User: The target is a blue (type 1) copper domain-containing protein from Hyphomicrobiales.

Target sequence: MALAGGAITGLALADVVQSVSQKGREFQPGEITIKRGQSIAIVNDDADLLHHAYLRTTAFSFDSGDQKPGARFEVAFTEAGTFTVRCAIHPKMKLVVTVQ

Starting nanobody, numbered sequentially: QVQLVESGGRLVQTGGSLRLSCAASGDTSSIYLMGWFRQAPGKEREFVAAIRWSGGSTYYADSVAGRFTISRDNAKNTVALQMNSLKPEDTAIYYCAADLLDDNDDGYGYWGQGTQVTVSS

Co-folded model of the target and the binder:
Amino acid sequence: MALAGGAITGLALADVVQSVSQKGREFQPGEITIKRGQSIAIVNDDADLLHHAYLRTTAFSFDSGDQKPGARFEVAFTEAGTFTVRCAIHPKMKLVVTVQ
Amino acid sequence: QVQLVESGGRLVQTGGSLRLSCAASGDTSSIYLMGWFRQAPGKEREFVAAIRWSGGSTYYADSVAGRFTISRDNAKNTVALQMNSLKPEDTAIYYCAADLLDDNDDGYGYWGQGTQVTVSS
Repeated sequence: MALAGGAITGLALADVVQSVSQKGREFQPGEITIKRGQSIAIVNDDADLLHHAYLRTTAFSFDSGDQKPGARFEVAFTEAGTFTVRCAIHPKMKLVVTVQ
Repeated sequence: QVQLVESGGRLVQTGGSLRLSCAASGDTSSIYLMGWFRQAPGKEREFVAAIRWSGGSTYYADSVAGRFTISRDNAKNTVALQMNSLKPEDTAIYYCAADLLDDNDDGYGYWGQGTQVTVSS
């Protein structure tokens, strides 16, 4: 099964190990720990708010585009470290992902 | 580091149009996102629109979608917000903000001073 949104030719498939809800203008949970190569799903559970999920570092980045109510975005974390995923629409929203 | 200067805020009547501009200076090659936020009296600052510096993807709050357009000038470090069909609830101080590629912490780390938009009935 190829990973949505992140698969490159020849990469191993990874299952989604964590679902993170965008609800109440928060990422819930707001902090998670996963292993390198694992994926998360970010789901907009706010019925009437647009959200967004992005990470921008020079080595690793992604951008979900519009996360309309009910949208699901899956992303693999291939680098160890601590990463802060943000919403471009609600600047106080953050998700801290520790990748081991 | 970048500095952001907004301009164009003024009094307009309901149904009118207004164009805001934000000029960026300094280390503008590091910009990842530029956006507009607004704050009405007694309310929290809220997102209005943003544009990806690379690729030009745009994002809009539902309350302004279809009425406002964010754009950037490719030859300049300037972002504009074209505001059409203005309503009294659009009355606010409008702030330009930037998120830089290597900013590690709070997302939009750079903010302008704001420009007042007042929409009268």

Reply: Every structure and effect on binding here is a computed estimate, presumably reasonable but not measured.

User: Is complex formation favoured or disfavoured by Y32R+D99K in the binder?

Reply: Strongly disfavoured, the prediction says, with no reliable pose. In the reference, currently the starting design, Y32 in CDR1 lies against target Y54 and R56 and hydrogen-bonds to target D63. D99 in CDR3 hydrogen-bonds to that Y54 and forms a salt bridge with R56. Two new positive charges beside an arginine plausibly repel it.

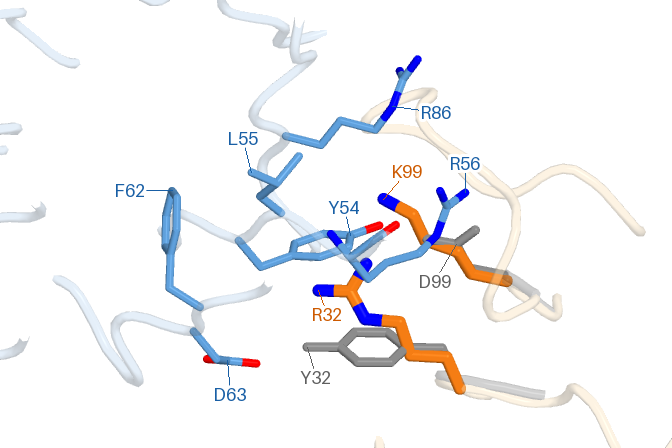
Y32R+D99K overlaid on the reference pose near target Y54, R56 and D63, with old side chains gray, new ones orange and target residues blue. Dashes in these pictures mark polar contacts in a single prediction; only those that persist from model to model count as bonds in the text.

User: Assume D99G+D106F were introduced. Is binding predicted to drop?

Reply: Yes, it's predicted to drop sharply, and the binder's placement becomes uncertain. Glycine has no carboxylate to offer target Y54 and R56. D106, also in CDR3, only grazes target R86, so I suspect the loss of D99 more, though the changes aren't separated.

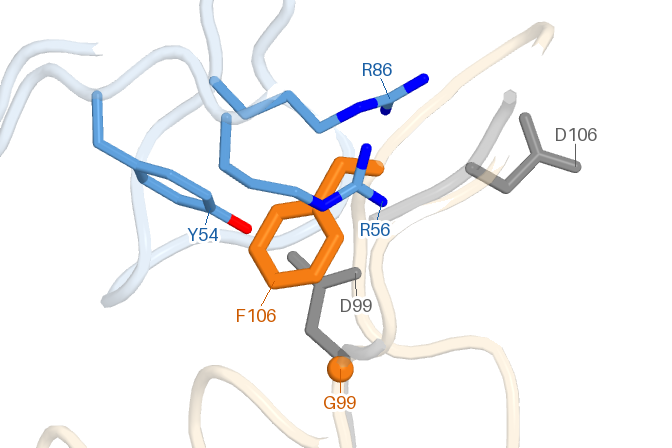
D99G+D106F overlaid on the reference pose near target Y54, R56 and R86.

User: Does D103G+Y108T make this a weaker binder?

Reply: Yes, a much weaker one in the prediction, without a dependable pose. In the reference's CDR3, D103 hydrogen-bonds to target R56 through its backbone, while Y108 rests on target A88 and hydrogen-bonds to its backbone. Threonine is probably too short to replace that ring, and glycine may loosen the loop.

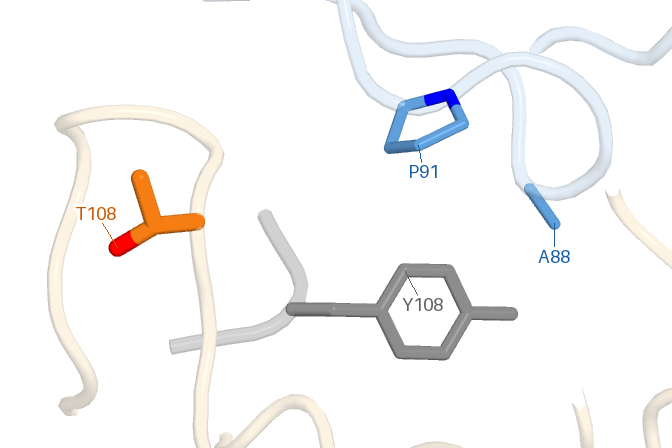
Y108T overlaid on the reference pose beside target A88 and P91.

User: After D99L+L100E+G107W, does the binder bind more or less avidly?

Reply: Far less avidly, it's predicted, and no convincing complex emerges. All three sit in CDR3. Leucine cannot reproduce D99's polar bonds, and tryptophan may crowd the spot where G107 skims target Y54, R56 and R86. L100 bonds to target R56 through its backbone, so its side chain's role is less clear.

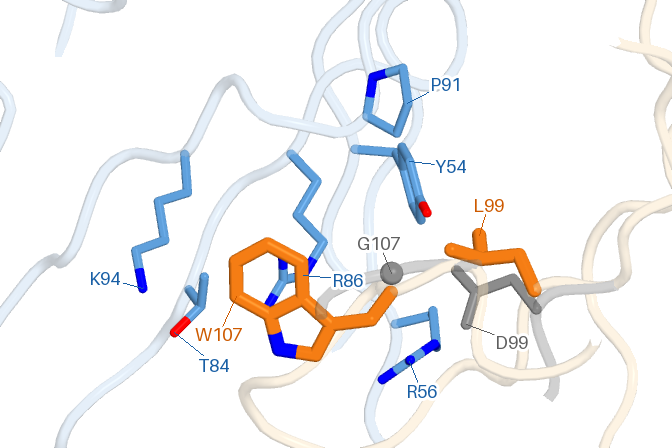
D99L and G107W overlaid on the reference pose near target Y54, R56 and R86.

User: Before I put D105E+G107S on the order sheet, does it hurt binding?

Reply: No, it's predicted to be essentially neutral. In CDR3, E105 loses D105's backbone hydrogen bond to target R86, but S107 hydrogen-bonds to target Y54 and meets R86 and P91. Binder Y108 also reaches that proline, while Y32 loses its bond to target D63. Gains and losses may cancel, and the reference stays.

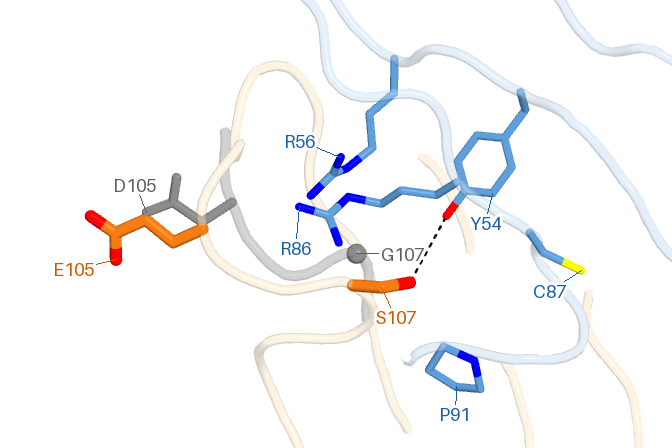
D105E+G107S beside target Y54, R86 and P91.

User: Does Y59F+N104V+G107F favour or disfavour the complex?

Reply: It's predicted to disfavour it, leaving the pose unsettled. Y59 in CDR2 hydrogen-bonds to target H52 and D63 through a hydroxyl that phenylalanine lacks. N104 in CDR3 only brushes target R56. Position 107 accommodates serine, but a ring may be too bulky. Any of the three could be responsible.

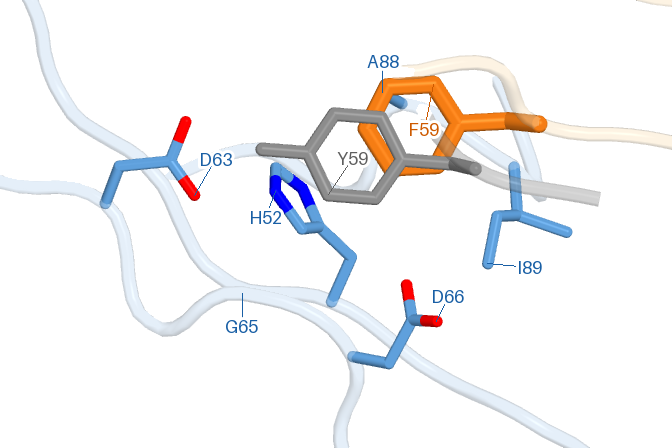
Y59F near target H52, D63 and G65.

User: Suppose I introduce L33I+L100F+D103N. Is binding expected to fall?

Reply: Yes, it's expected to fall steeply, with no trustworthy pose. L33 in CDR1 leans on target Y54, and isoleucine branches differently. L100 and D103 both bond to target R56 through their backbones, so new side chains might act through loop shape or lost negative charge. The contacts don't settle it.

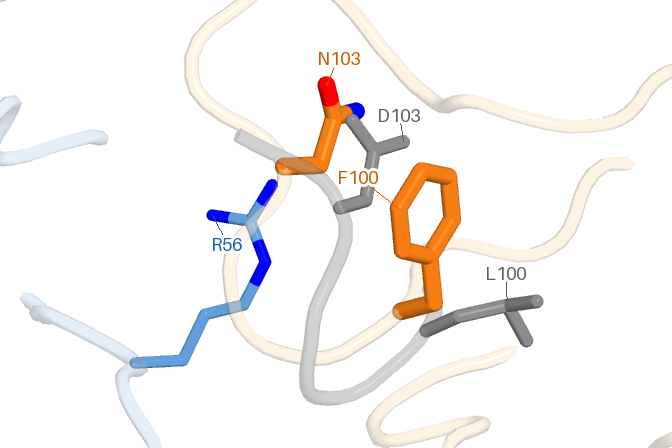
L100F and D103N beside target R56.

User: Would Y59R+D103L weaken the binder?

Reply: Yes, it's predicted to be weaker, and its position is unresolved. Arginine replaces the ring lying on target H52 and G65, while leucine removes an acid near target R56. Both make the binder more positive, which may suit this arginine-bearing surface poorly.

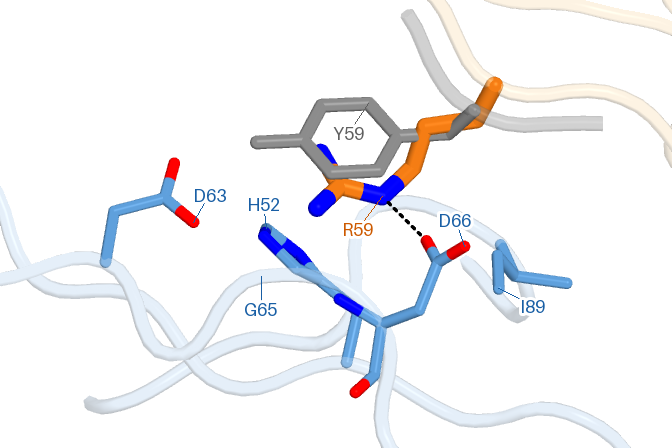
Y59R near target H52, D63 and G65.

User: With D103N+Y108A, is binding more or less avid?

Reply: Much less avid, by prediction, and no pose is credible. Alanine can neither cover target A88 as Y108 does nor reach its backbone with a hydroxyl. N103 keeps aspartate's shape but drops its charge near target R56. Every mutant altering D103 so far fares worse, though always with other changes present.

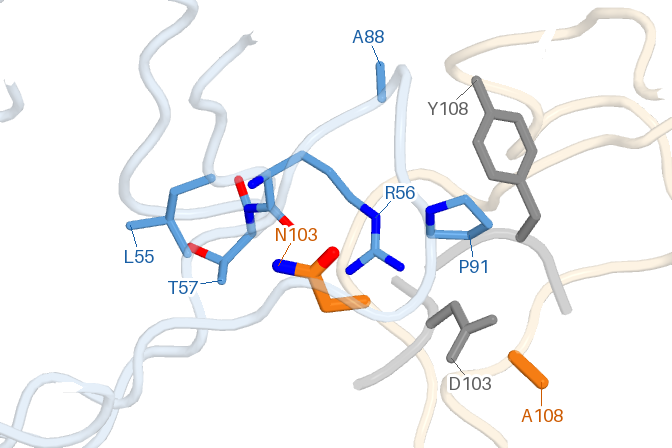
D103N+Y108A overlaid on the reference pose near target R56, A88 and P91.

User: If I order Y32F+L101I+D106E, does binding suffer?

Reply: No, the prediction is that it benefits. F32 gives up the hydrogen bond to target D63 but still lies on Y54 and R56. I101 in CDR3 keeps L101's contacts with target R56 and T58, and E106 stays peripheral. Binder D103 now touches target T58 and hydrogen-bonds to its side chain and backbone, suggesting a better-seated loop. All three changes enter the reference.

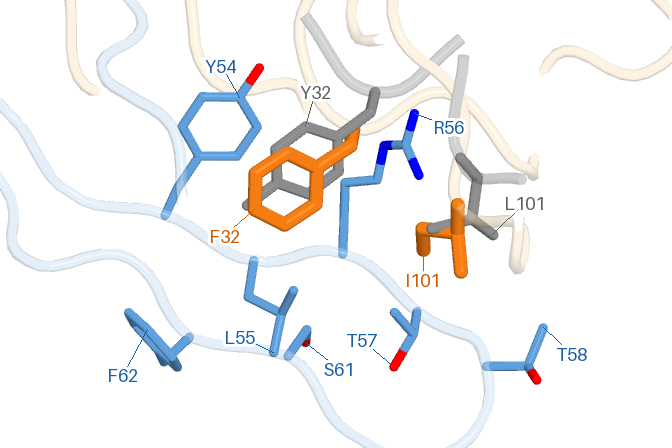
Y32F and L101I near target Y54, R56 and T58.

User: Is formation of the complex favoured by F32A+G107Q?

Reply: It's heavily disfavoured in the prediction, with no clear binding arrangement. Alanine removes the ring covering target Y54 and R56. In this reference G107 hydrogen-bonds to target R56 through its backbone, and glutamine may not fit so close.

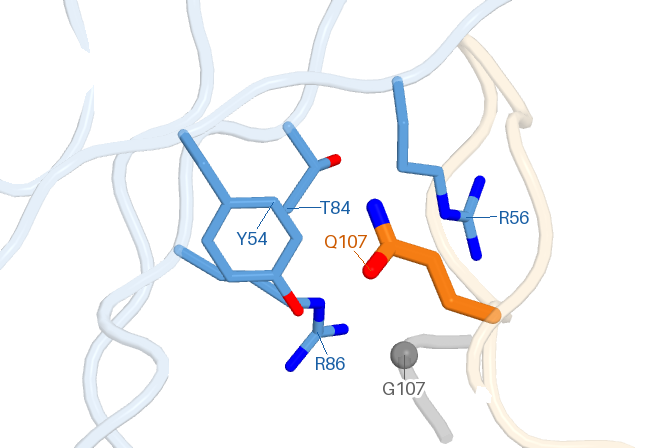
G107Q overlaid on the reference pose near target Y54, R56 and R86.

User: Assume G55S+Y59F goes in. Is binding predicted to drop?

Reply: No, it's predicted to rise. Position 55 in CDR2 makes no lasting target contact as either residue. F59 loses the hydrogen bonds to target H52 and D63, keeps its packing on H52 and I89, and adds A88, which binder Y108 now also rests against. A nonpolar ring seems to suit this patch, although S55 could help indirectly. The earlier setback with Y59F may therefore reflect its companions. Both changes join the reference.

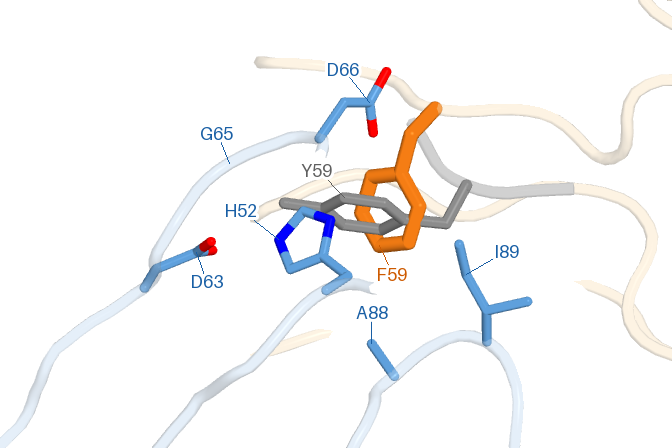
Y59F near target H52, A88 and I89.

User: Does F59I+L100E leave me with a weaker binder?

Reply: Not weaker, just about equivalent in the prediction. I59 keeps target H52 and I89 but misses A88. E100 lacks L100's backbone bond to target R56, and binder D99 loses its salt bridge to R56 and its packing on Y54 and R56. The contacts don't explain why these losses cost so little. The reference is unchanged.

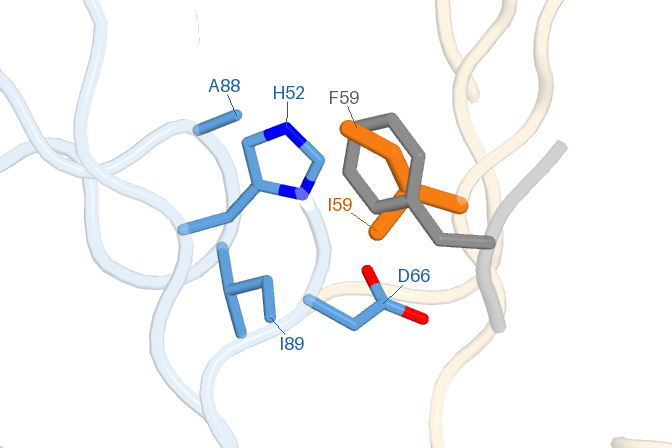
F59I beside target H52, A88 and I89.

User: After L33F+D102S, is the target bound more or less avidly?

Reply: More avidly, the prediction suggests. L33 contacts only target Y54, whereas F33 also reaches D63 and A88, plausibly filling the space better. In CDR3, S102 trades D102's salt bridge with target R56 for a hydrogen bond and keeps the backbone bonds, while I101 slips off that arginine. The pair is carried into the reference.

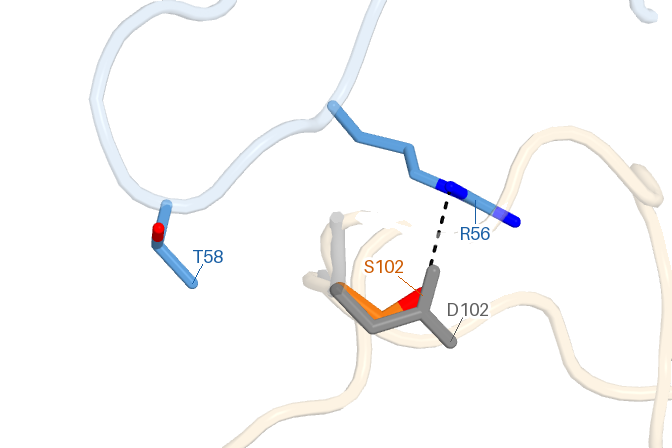
D102S beside target R56 and T58.

User: Before F33L+E106D goes on my order sheet, does it hurt binding?

Reply: Yes, predicted binding suffers badly. Both changes restore starting residues. L33 keeps target Y54 but loses D63 and A88, while either acid at 106 only skirts target R56 and R86. That points toward the lost ring, without isolating it.

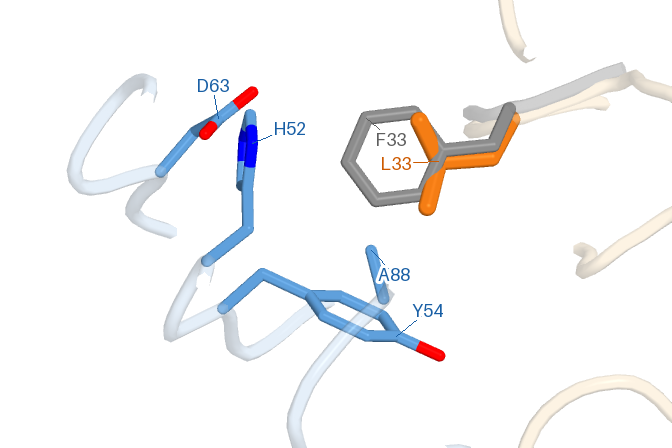
F33L near target Y54, D63 and A88.

User: Is the complex favoured or disfavoured by R52T+I101Q+D105Y?

Reply: Strongly disfavoured, as modelled. In CDR2, T52 hardly reaches target D63, which R52 lies against. Q101 swaps packing on target T58 for hydrogen bonds to S61 and the T57 backbone. Y105 loses D105's contacts with target T84 and R86. Binder S102 and N104 also shed bonds to target R56, so the new bonds may come at the expense of the loop's fit.

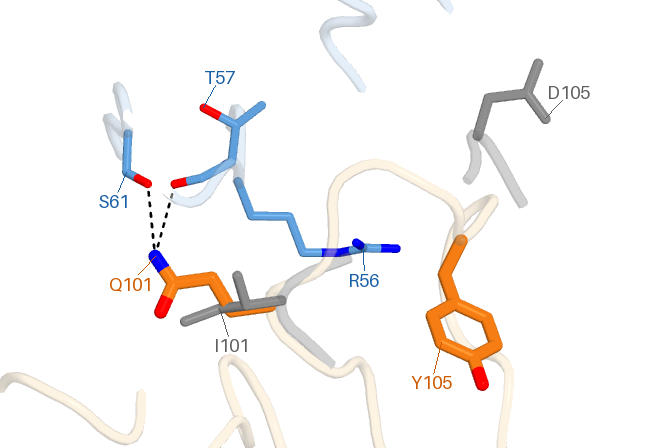
I101Q and D105Y near target R56, T57 and S61, with the old binder overlaid on the new pose.

User: Say I introduce D99Y+I101S+E106W. Is binding expected to decline?

Reply: Yes, a large decline is expected, and the pose can't be trusted. Tyrosine removes D99's charge pairing with target R56, serine shrinks the side chain resting on target T58, and tryptophan replaces a peripheral acid. CDR3 plausibly loses both its fit and its attraction to the target's arginines.

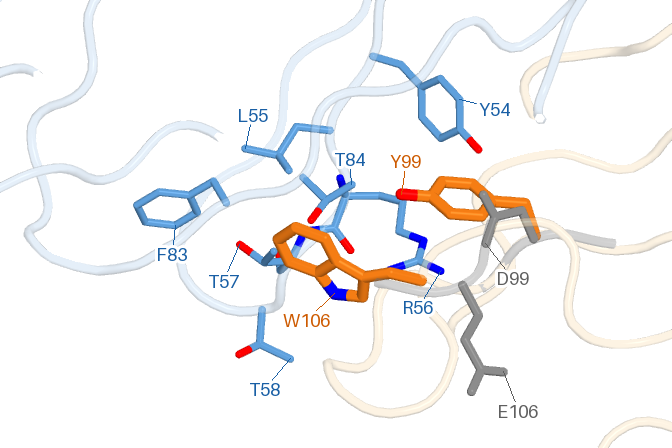
D99Y and E106W overlaid on the reference pose near target Y54, R56 and T58.

User: Is the F33L+D99E mutant a weaker binder?

Reply: Yes, far weaker in the prediction. L33 scarcely meets target Y54 and A88. E99 keeps the hydrogen bond to target Y54 and the salt bridge to R56, but no longer nestles against them. Binder R52 gains contact with that Y54, and I101 trades target T58 for a backbone bond to R56. Binder S102 loses a backbone bond to R56, and framework E44 its salt bridge to target K92. Keeping the charge is apparently not enough here.

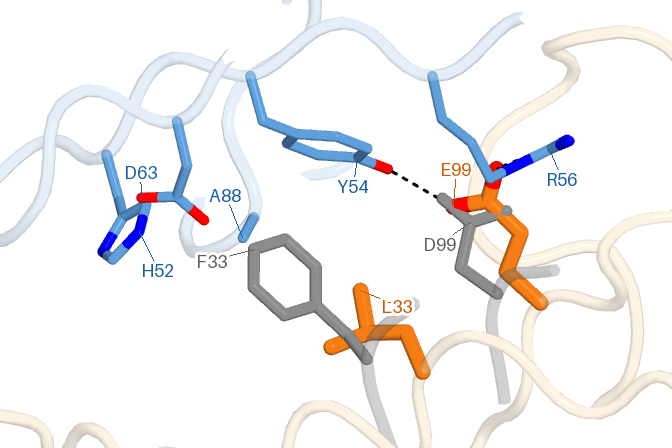
F33L+D99E near target Y54, R56 and A88.

User: With D105S+Y108N, does it bind more or less avidly?

Reply: Much less avidly, it's predicted. S105 keeps the backbone bond to target R86 but leaves T84. N108 makes no stable contact where Y108 holds target A88 and P91. Binder I101 gains target T57, but E44 loses target K92, F59 loses target I89, and N104 loses its backbone bond to target R56. Y108 may be an anchor whose removal unsettles the wider interface.

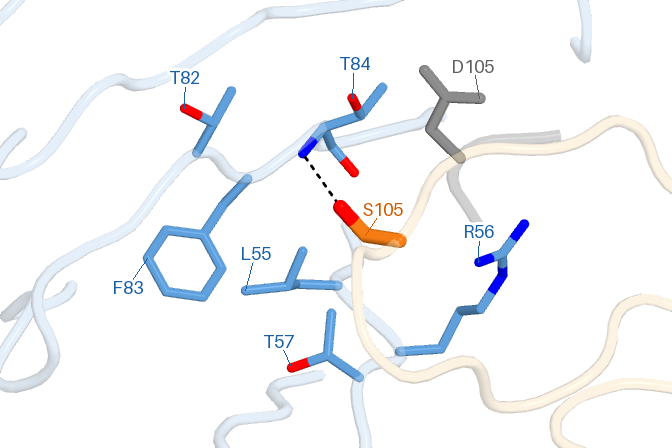
D105S near target R56 and T84.

User: Which design is best overall, and what does this target want?

Reply: The best carries Y32F+L33F+G55S+Y59F+L101I+D102S+D106E. It is predicted to bind far better than the start, with a confidently modelled interface.

Final sequence: QVQLVESGGRLVQTGGSLRLSCAASGDTSSIFFMGWFRQAPGKEREFVAAIRWSSGSTFYADSVAGRFTISRDNAKNTVALQMNSLKPEDTAIYYCAADLISDNDEGYGYWGQGTQVTVSS

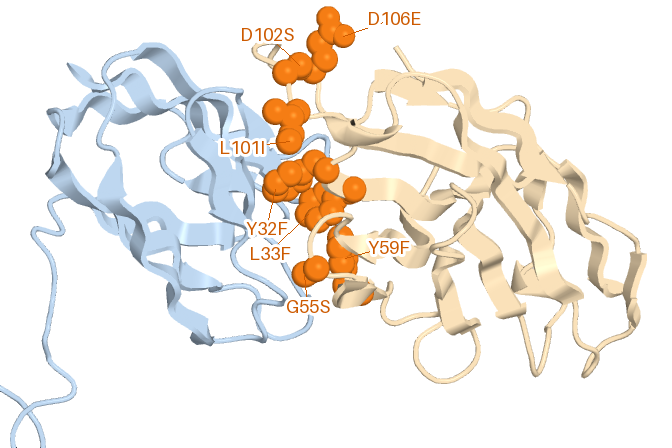
The whole final complex, with the target pale blue, the binder pale orange and side chains that differ from the start as orange spheres.

The predictions favour a binder that surrounds Y54 and R56 on one target strand. Binder F32 and F33 supply aromatic packing there, and D99 supplies a short acid that bonds to both. CDR3 holds target R56 through backbone hydrogen bonds from L100, S102, N104 and G107, so loop shape probably matters alongside charge. Binder I101 and D103 engage target T58, while D105 meets target T84 and R86.

On the target loop bearing A88, I89 and P91, the predictions favour hydrophobic cover from binder F59, Y108 and framework F37 and F47. Position 59 seems not to need a hydroxyl, and isoleucine is tolerated there alongside L100E. Binder E44 adds a salt bridge to target K92.

The predictions argue against added positive charge near target R56, replacing binder D99 or D103, shrinking the rings at 32, 33 or 108, and anything larger than serine at 107. Because every mutant combines changes, these preferences remain inferences.